# Mutations in a minibinder against a four-helix bundle copper-binding protein

The target is a four-helix bundle copper-binding protein.

Target sequence: MTYTAQMIETYPAEIELDHQELARVIDALSNCAQTCTACADACLSEPADELPRLARCIRDNLDCADICTTTASVLSRHTGYDAALTHAQVRAALQATKTCGDSCEEHASTHEHCRICAQACRETQQALESLLPKLEPKGQGPRQPSQAAPQQGG

Starting binder sequence: SAEAYRQPYLARAEEIFAAYDDSPAKAIYLLILWSFVKLYGRLGYLTPDDVRALEARIEAGEERYGIKVSRR

Modelled complex:
């Protein structure tokens, strides 16, 4: 059991997402962020005359690393849970991993670090796709009169 | 200290500037240089003074060639 999973299992309030899935998604995001940082670094170390062909990949890796790091942080916090914000952040990570995966895939046959990063992005993208429908804000589901967002109570 | 560690990154920046000088693809190389500074400044391999000096050179290139690249 990872430390992420242990923190979820011991949280002093109810977390209404599947605990194992949430832990796997947070860990995938953290791993993807590090892999994208390493890939941008590796791209920047290629011969200087090849850098224009890698420019988009470098930028997409930096964006994906930033977004995945932030998304892991947002998913790790449960106080004052904001379903709409969380859903929007996960959609951003889904797009970032797809975009970075596509960019890295274009270079996968010529740059091993891009192939590895594309694989990490695809695995993270798949994990986010599985989680996303479970994060739907209540106002986006079927209209039900008794379903209200939690309110701060005294 | 990481002082010896920063010199390879400064040397690499100079290699990229040299490729920029020799290429008609000015905007692409300036974008690459912004990415370089962002990454290695964030990782701590470039000091704040290094970052400012490199950013000033990139901005001078943008002004010289009438290029605007996003830095957000």
């Amino acid at each position: 059991m990872t430390y992420t999973a242990q923190m979820i299992e011991t949280y002093p309030a109810e977390i209404e997402l599947d605990h194992q899935e949430l832990a796997r998604v947070i860990d995938a995001l953290s791993n993807c962020a590090q892999t994208c940082t390493a890939c941008a670094d590796a791209c920047l170390s290629e011969p200087a005359d090849e850098l224009p062909r890698l420019a988009r990949c470098i930028r997409d890796n930096l964006d994906c690393a930033d977004i995945c790091t932030t998304t892991a942080s947002v998913l790790s916090r449960h106080t004052g849970y904001d379903a709409a914000l969380t859903h929007a952040q996960v959609r951003a990570a889904l797009q970032a991993t797809k975009t970075c995966g596509d960019s890295c895939e274009e270079h996968a046959s010529t740059h091993e670090h891009c192939r590895i990063c594309a694989q990490a992005c695809r695995e993270t993208q798949q994990a986010l796709e599985s989680l996303l429908p479970k994060l739907e804000p209540k106002g986006q589901g079927p209209r039900q009169p008794s379903q209200a967002a939690p309110q701060q109570g005294g | 200290s990481a002082e010896a560690y920063r010199q390879p990154y400064l040397a690499r920046a100079e290699e990229i500037f040299a490729a920029y000088d020799d290429s008609p693809a000015k905007a692409i190389y300036l974008l690459i240089l912004w990415s370089f500074v962002k990454l290695y400044g964030r990782l701590g391999y470039l000091t704040p003074d290094d970052v400012r000096a490199l950013e000033a050179r990139i901005e001078a290139g943008e002004e010289r060639y009438g290029i605007k690249v996003s830095r957000r």

Every structure and binding outcome described here is predicted by computation, and none has been measured.

Mutant 1. Changing the binder's arginine 42 to lysine gives a better predicted binder. On helix 2, Arg42 forms a salt bridge with target Asp66, and Lys42 preserves it. Both side chains offer a positive charge to this acidic residue, so the contacts do not explain the preference for lysine. This mutant becomes the working design.

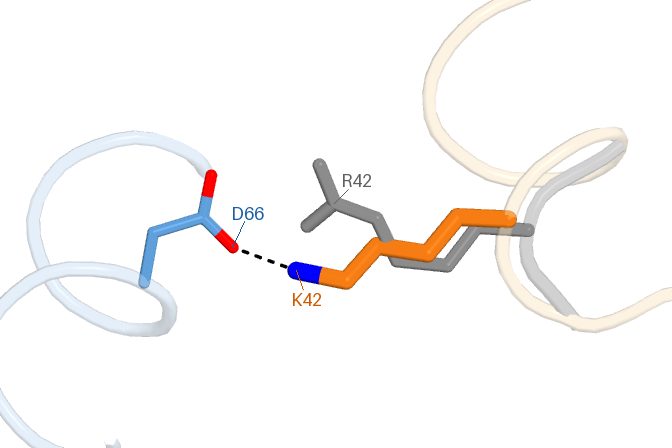
Arginine 42 to lysine beside target Asp66, with the old side chain in gray, the new one in orange and the target in blue. These views use one predicted model apiece and draw its polar contacts as dashes; only those that persist from model to model count as bonds in the text.

Mutant 2. With leucine 43 to phenylalanine, on helix 2, the modelled interface deteriorates. Leu43 only grazes target Thr37, and Phe43 finds no lasting partner, although binder Lys38 gains a contact with target Leu62. The larger, stiffer ring may fit poorly at this edge of the interface. Leu43 stays.

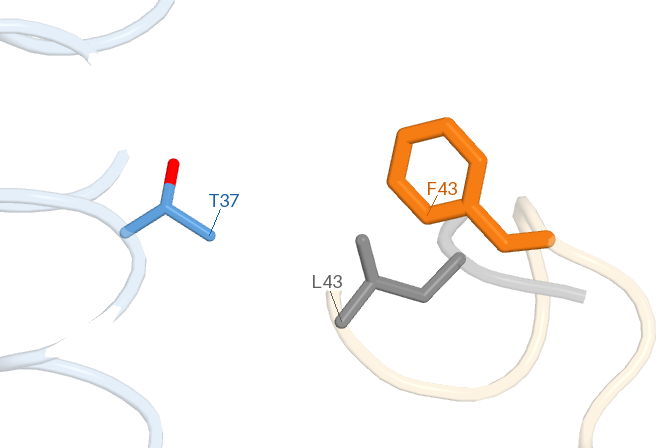
Leucine 43 to phenylalanine, shown with target Thr37.

Mutant 3. Phenylalanine 36 to isoleucine is strongly disfavored by the calculation. In the working design, Phe36 on helix 2 rests against target Leu44; after the mutation, the binder can no longer be placed reliably. Isoleucine is also hydrophobic, which suggests that the reach or flat shape of the ring matters here. Phe36 is retained.

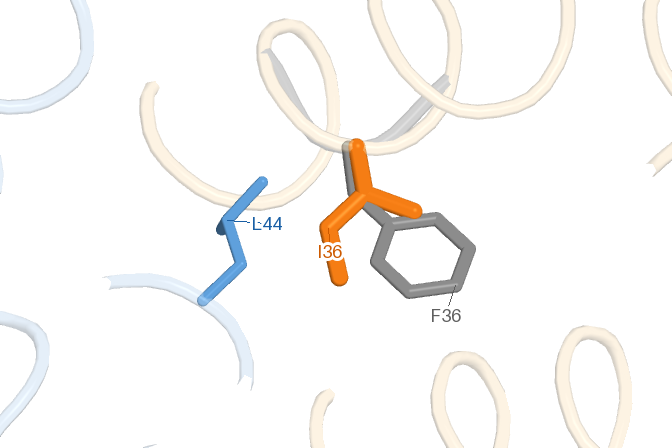
Phenylalanine 36 to isoleucine, shown with target Leu44.

Mutant 4. The binder carrying alanine 19 to tryptophan underperforms in silico. Ala19, on helix 1, lies just within reach of target Ala48, whereas the mutant has no dependable bound arrangement. A spot that accommodates a methyl group may lack room for an indole ring, and the mutation is dropped.

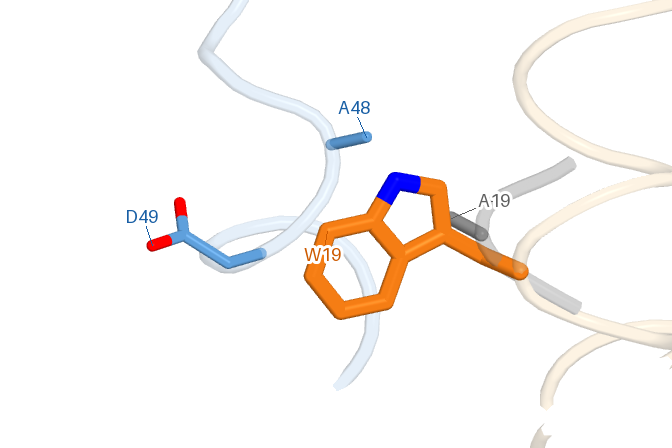
Alanine 19 to tryptophan, near target Ala48 and Asp49.

Mutant 5. Together, arginine 12 to serine, isoleucine 16 to methionine and leucine 43 to histidine make a far poorer predicted binder. On helix 1, Arg12 hydrogen-bonds to the backbone of target Leu44 and Glu46 and lies against Ser45, while binder Ile16 meets target Leu51. Binder Leu43 only brushes target Thr37. The mutant's placement is uncertain. Serine is probably too short to replace arginine's hydrogen bonds, but the loss cannot be assigned to one mutation, and none is kept.

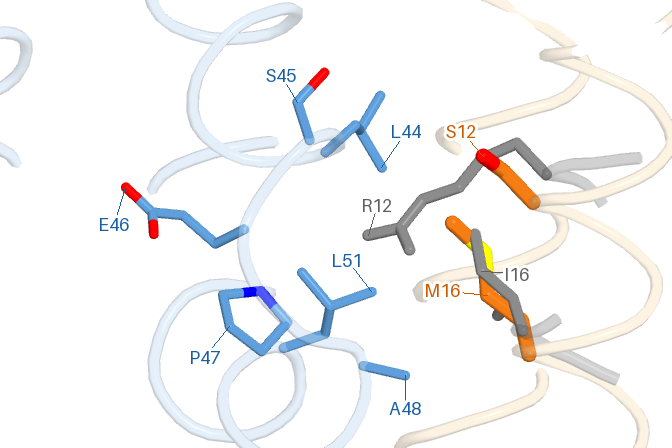
Arginine 12 to serine and isoleucine 16 to methionine, with target Leu44 through Ala48 and Leu51.

Mutant 6. Arginine 12 to tyrosine, serine 35 to methionine and leucine 39 to valine come as a set, and the modelled interaction gets much weaker. Besides replacing Arg12 and its hydrogen-bonding group, the set alters helix 2, where Ser35 skims target Leu44, Ile58 and Leu62, and binder Leu39 nestles among target Ala40, Asp41, Leu44 and Leu62. No convincing complex emerges. Lost hydrogen bonds, crowding at 35 and shorter reach at 39 could each contribute. The working design stands.

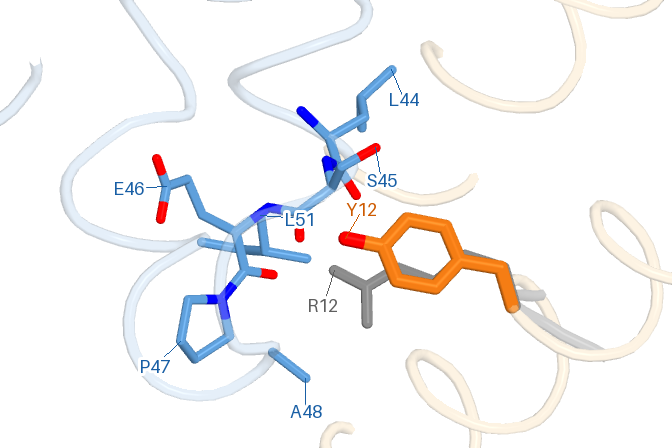
Arginine 12 to tyrosine, overlaid on the working design's pose, with target Leu44 through Ala48 and Leu51.

Mutant 7. Isoleucine 32 to tyrosine underperforms by a wide margin in silico. From helix 2, Ile32 covers a nonpolar patch made of target Leu51, Pro52 and Ala55. With tyrosine there is no trustworthy binding position, plausibly because the long ring and its hydroxyl cannot fit so close to the target helix. The mutation is discarded.

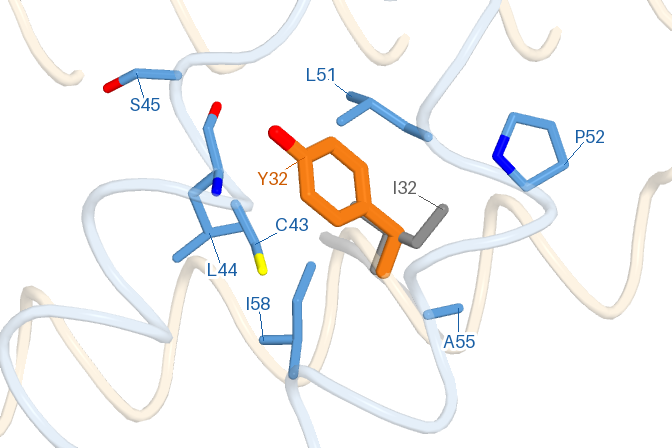
Isoleucine 32 to tyrosine, among target residues including Leu51, Pro52, Ala55 and Ile58.

Mutant 8. Isoleucine 32 to lysine yields a much poorer predicted binder. Isoleucine's contacts with target Leu51, Pro52 and Ala55 give way to an unresolved complex. Burying a charge against these nonpolar residues would cost it its surrounding water without supplying an opposite charge, a likely reason for the decline. Lysine is not adopted.

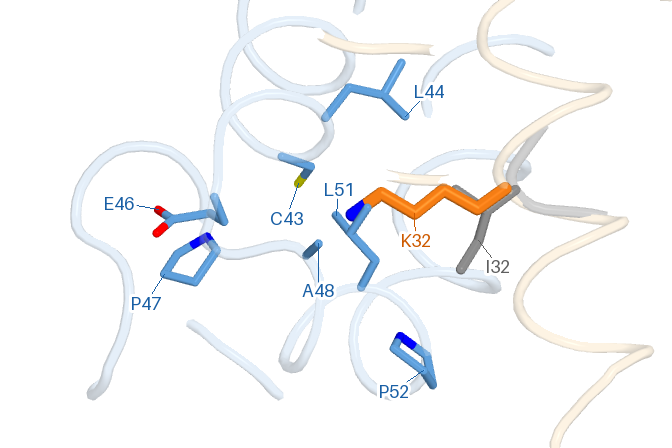
Isoleucine 32 to lysine, overlaid on the working design's pose, with target residues including Leu44, Leu51 and Pro52.

Mutant 9. On changing leucine 39 to asparagine, the modelled interface deteriorates sharply. Leu39 fills the space among target Ala40, Asp41, Leu44 and Leu62, and the mutant cannot be positioned with confidence. Asparagine is roughly similar in size but polar, so this single mutation suggests that the site depends on hydrophobic packing. Leu39 remains.

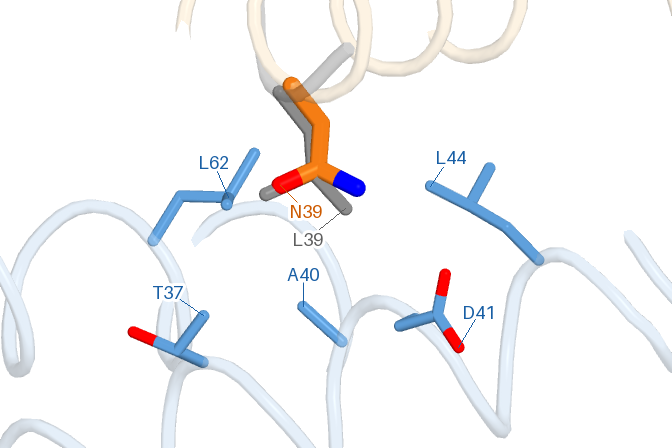
Leucine 39 to asparagine, with target Thr37, Ala40, Asp41, Leu44 and Leu62.

Mutant 10. Isoleucine 32 to valine is favored by the calculation. Val32 still meets target Leu51 and Ala55 but gives up Pro52. Valine keeps the branched, nonpolar character with one carbon fewer, perhaps letting the helices settle together more comfortably; the lost contact alone does not explain a gain. Val32 joins Lys42 in the working design.

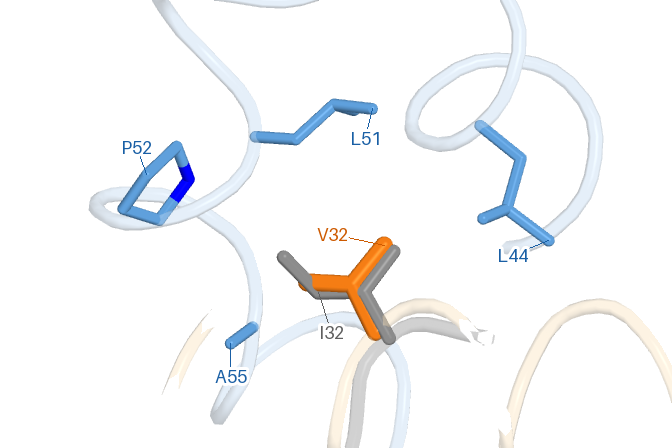
Isoleucine 32 to valine, with target Leu44, Leu51, Pro52 and Ala55.

Mutant 11. With isoleucine 28 to glutamate, on helix 2, the modelled interaction gets stronger. Glu28 leans on target Pro52, as isoleucine does. Nearby, binder Ala25 now reaches target Pro52 and binder Leu31 reaches target Ala55, while binder Leu39 loses touch with target Leu44. This pattern suggests a small reseating of the binder, with glutamate's methylene groups against the proline and its charge perhaps facing water. Glu28 is carried forward.

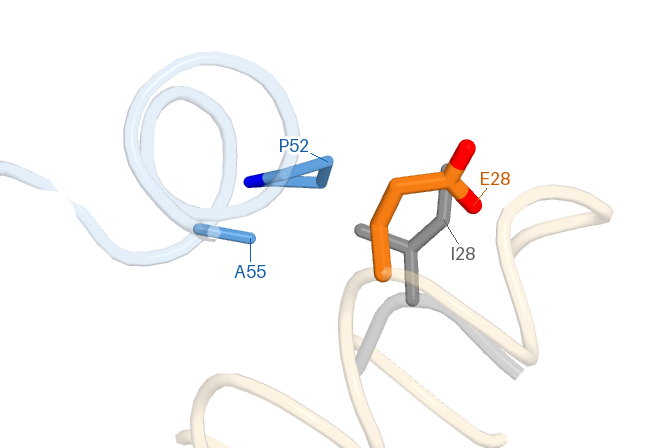
Isoleucine 28 to glutamate, beside target Pro52 and Ala55.

Mutant 12. Glutamate 15 to isoleucine leaves predicted binding about the same. Either residue makes only glancing contact from helix 1 with target Ala48, and an added contact between binder Arg12 and target Ser45 brings no clear benefit. Tolerance of both a charged and a nonpolar side chain suggests a peripheral position. The working design keeps Glu15.

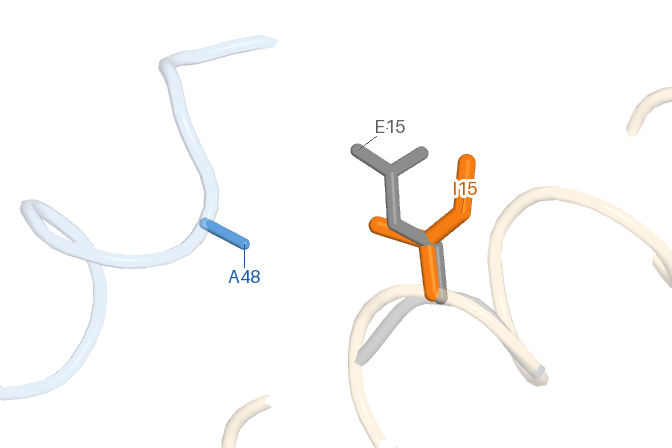
Glutamate 15 to isoleucine, shown with target Ala48.

Mutant 13. Tyrosine 29 to phenylalanine performs on a par with the working design in silico. Tyr29, on helix 2, hydrogen-bonds to the backbone of target Ala48 and lies against target Pro52. Phenylalanine lacks the hydroxyl and keeps only the proline contact. The hydrogen bond therefore seems to add little, perhaps because water can satisfy the same groups. Tyr29 stays.

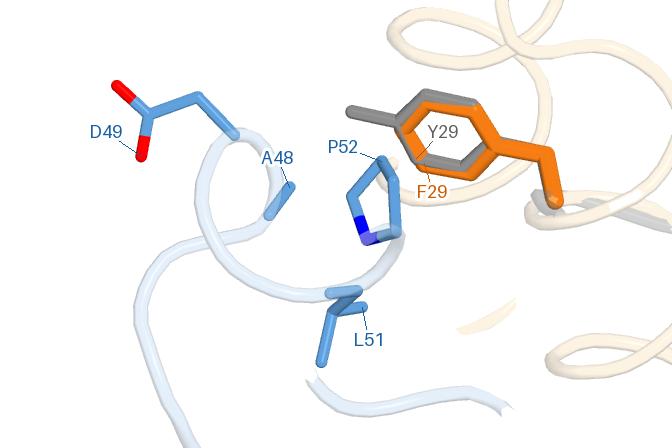
Tyrosine 29 to phenylalanine, with target Ala48, Asp49, Leu51 and Pro52.

Mutant 14. Combining glutamate 15 to aspartate, glutamate 28 to isoleucine and valine 69 to methionine produces a poorer predicted binder. Asp15 still grazes target Ala48, and Ile28 still meets target Pro52. In a binder loop, Met69 loses valine's faint contact with target Arg59. The contacts that binder Ala25 and Leu31 acquire in mutant 11 also disappear, consistent with a cost for reversing that mutation, though the other two may contribute. All three are set aside.

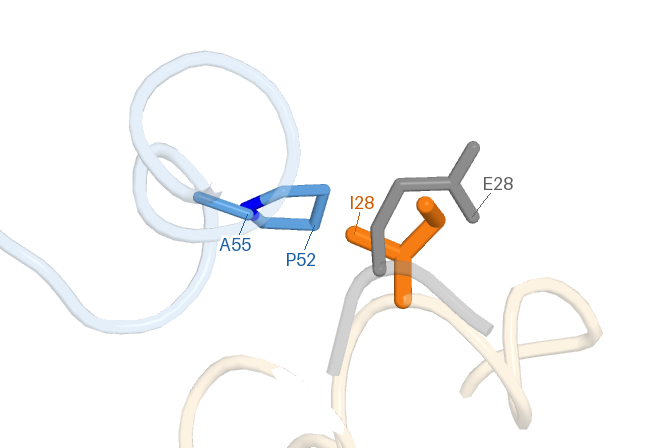
Glutamate 28 to isoleucine, beside target Pro52 and Ala55.

Mutant 15. Serine 35 to isoleucine is heavily disfavored by the calculation. Ser35 sits lightly against target Leu44, Ile58, Arg59 and Leu62, and Ile35 presses more firmly on Ile58 and Arg59. However, binder Lys38 loses its salt bridges to target Asp63 and Asp66, and binder Leu39 parts from target Leu62. The bulkier side chain may act as a wedge, gaining local contact while lifting its neighbors away. Ser35 is retained.

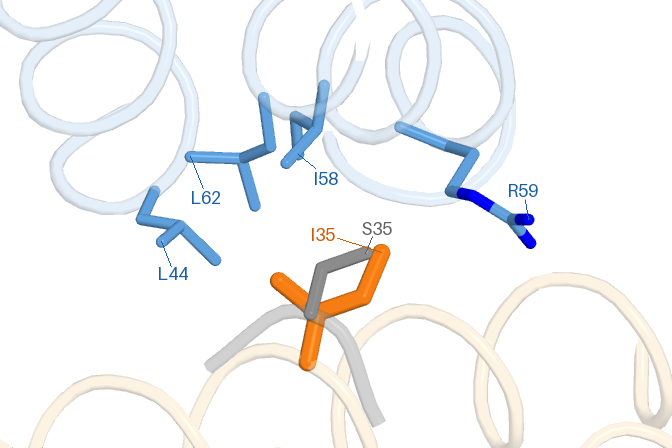
Serine 35 to isoleucine, with target Leu44, Ile58, Arg59 and Leu62.

Mutant 16. With tyrosine 5 to arginine, aspartate 22 to alanine and lysine 38 to aspartate, the modelled interface improves. Positions 5 and 22, on helix 1, have no persistent target contact before or after. On helix 2, Asp38 keeps lysine's contact with target Leu62 but forfeits the salt bridges to Asp63 and Asp66. The contacts do not explain the gain, since an acid near other acids would ordinarily be unfavorable. No single mutation can be credited, and all three enter the working design.

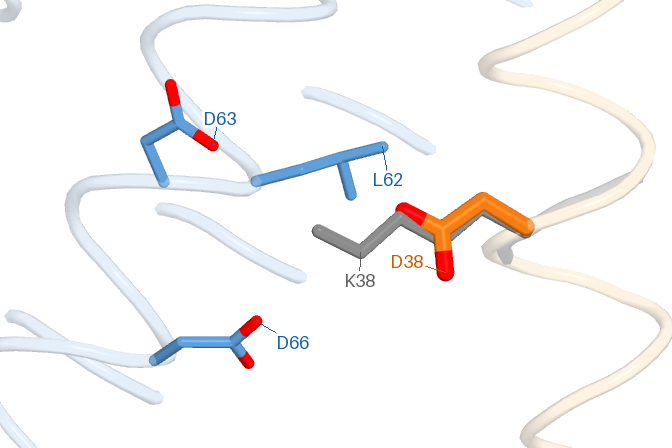
Lysine 38 to aspartate, with target Leu62, Asp63 and Asp66.

Mutant 17. Alanine 18 to glutamate is neither favored nor disfavored by the calculation. This helix 1 position has no regular target partner with either residue, so the new charge probably stays in water. Binder Leu31 loses a contact with target Arg56 at no evident cost. Ala18 remains.

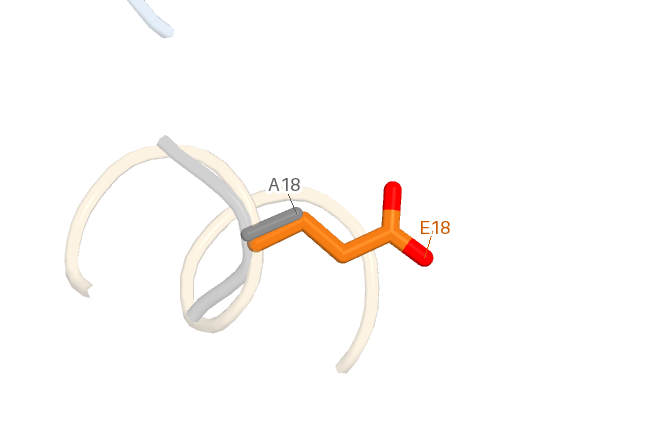
Alanine 18 to glutamate, with no target residue near enough to be drawn.

Mutant 18. Phenylalanine 36 to isoleucine, leucine 39 to arginine and tyrosine 40 to arginine together make the modelled interaction far weaker. In the working design, Phe36 meets target Leu44, and Leu39 meets target Ala40, Asp41 and Leu62. Their helix 2 neighbor Tyr40 lies against target Asp41 and Leu44 and hydrogen-bonds to Asp41. The mutant has no reliable bound position. Isoleucine at 36 is already very damaging alone, so any further cost of the two charges cannot be separated out. None is kept.

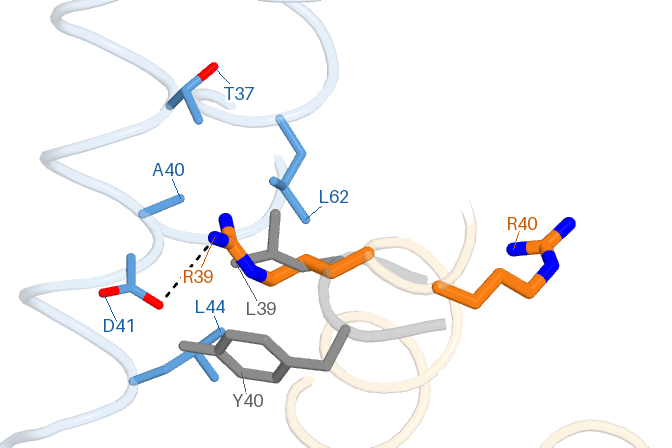
Leucine 39 to arginine and tyrosine 40 to arginine, with target Thr37, Ala40, Asp41, Leu44 and Leu62.

The best design overall is mutant 16, a far better predicted binder than the start, with a confidently modelled interface. It differs from the starting sequence in carrying Arg5, Ala22, Glu28, Val32, Asp38 and Lys42.

Final binder sequence: SAEARRQPYLARAEEIFAAYDASPAKAEYLLVLWSFVDLYGKLGYLTPDDVRALEARIEAGEERYGIKVSRR

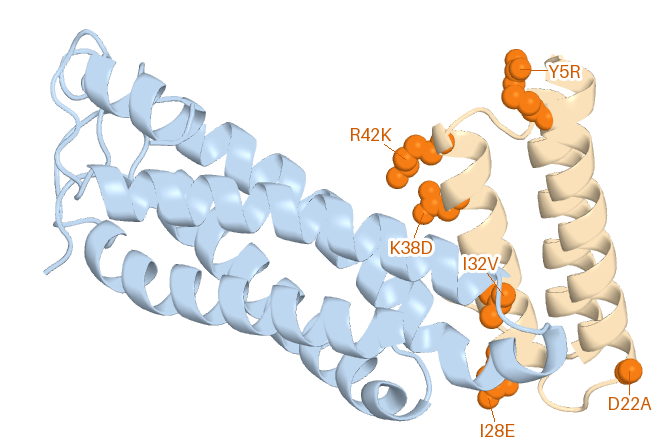
The whole final complex, with the target in pale blue, the binder in pale orange and side chains that differ from the start as orange spheres.

Against this target, the predictions favor a closely fitted, largely nonpolar face on binder helix 2. They prefer a small branched valine at 32 against target Leu51 and Ala55, phenylalanine at 36 against target Leu44, and leucine at 39 among target Ala40, Asp41 and Leu62. Between these, position 35 fares best with the small serine.

Around that center, the calculation favors glutamate at 28 beside target Pro52 and lysine at 42 opposite target Asp66, and accepts either tyrosine or phenylalanine at 29. The best model also retains hydrogen bonds from binder Arg12 to the target backbone and from binder Tyr40 to target Asp41, along with binder Ile16 against target Leu51, though none of these is tested alone. Binder positions 15 and 18 appear tolerant, and the salt bridges from 38 are dispensable, at least alongside Arg5 and Ala22.

The predictions argue against a large ring or a positive charge at binder position 32, isoleucine at 35 or 36, a polar replacement at 39, and bulky aromatics at 19 or 43. Across this surface, they appear to reward side chains of the appropriate size and polarity more than additional contacts.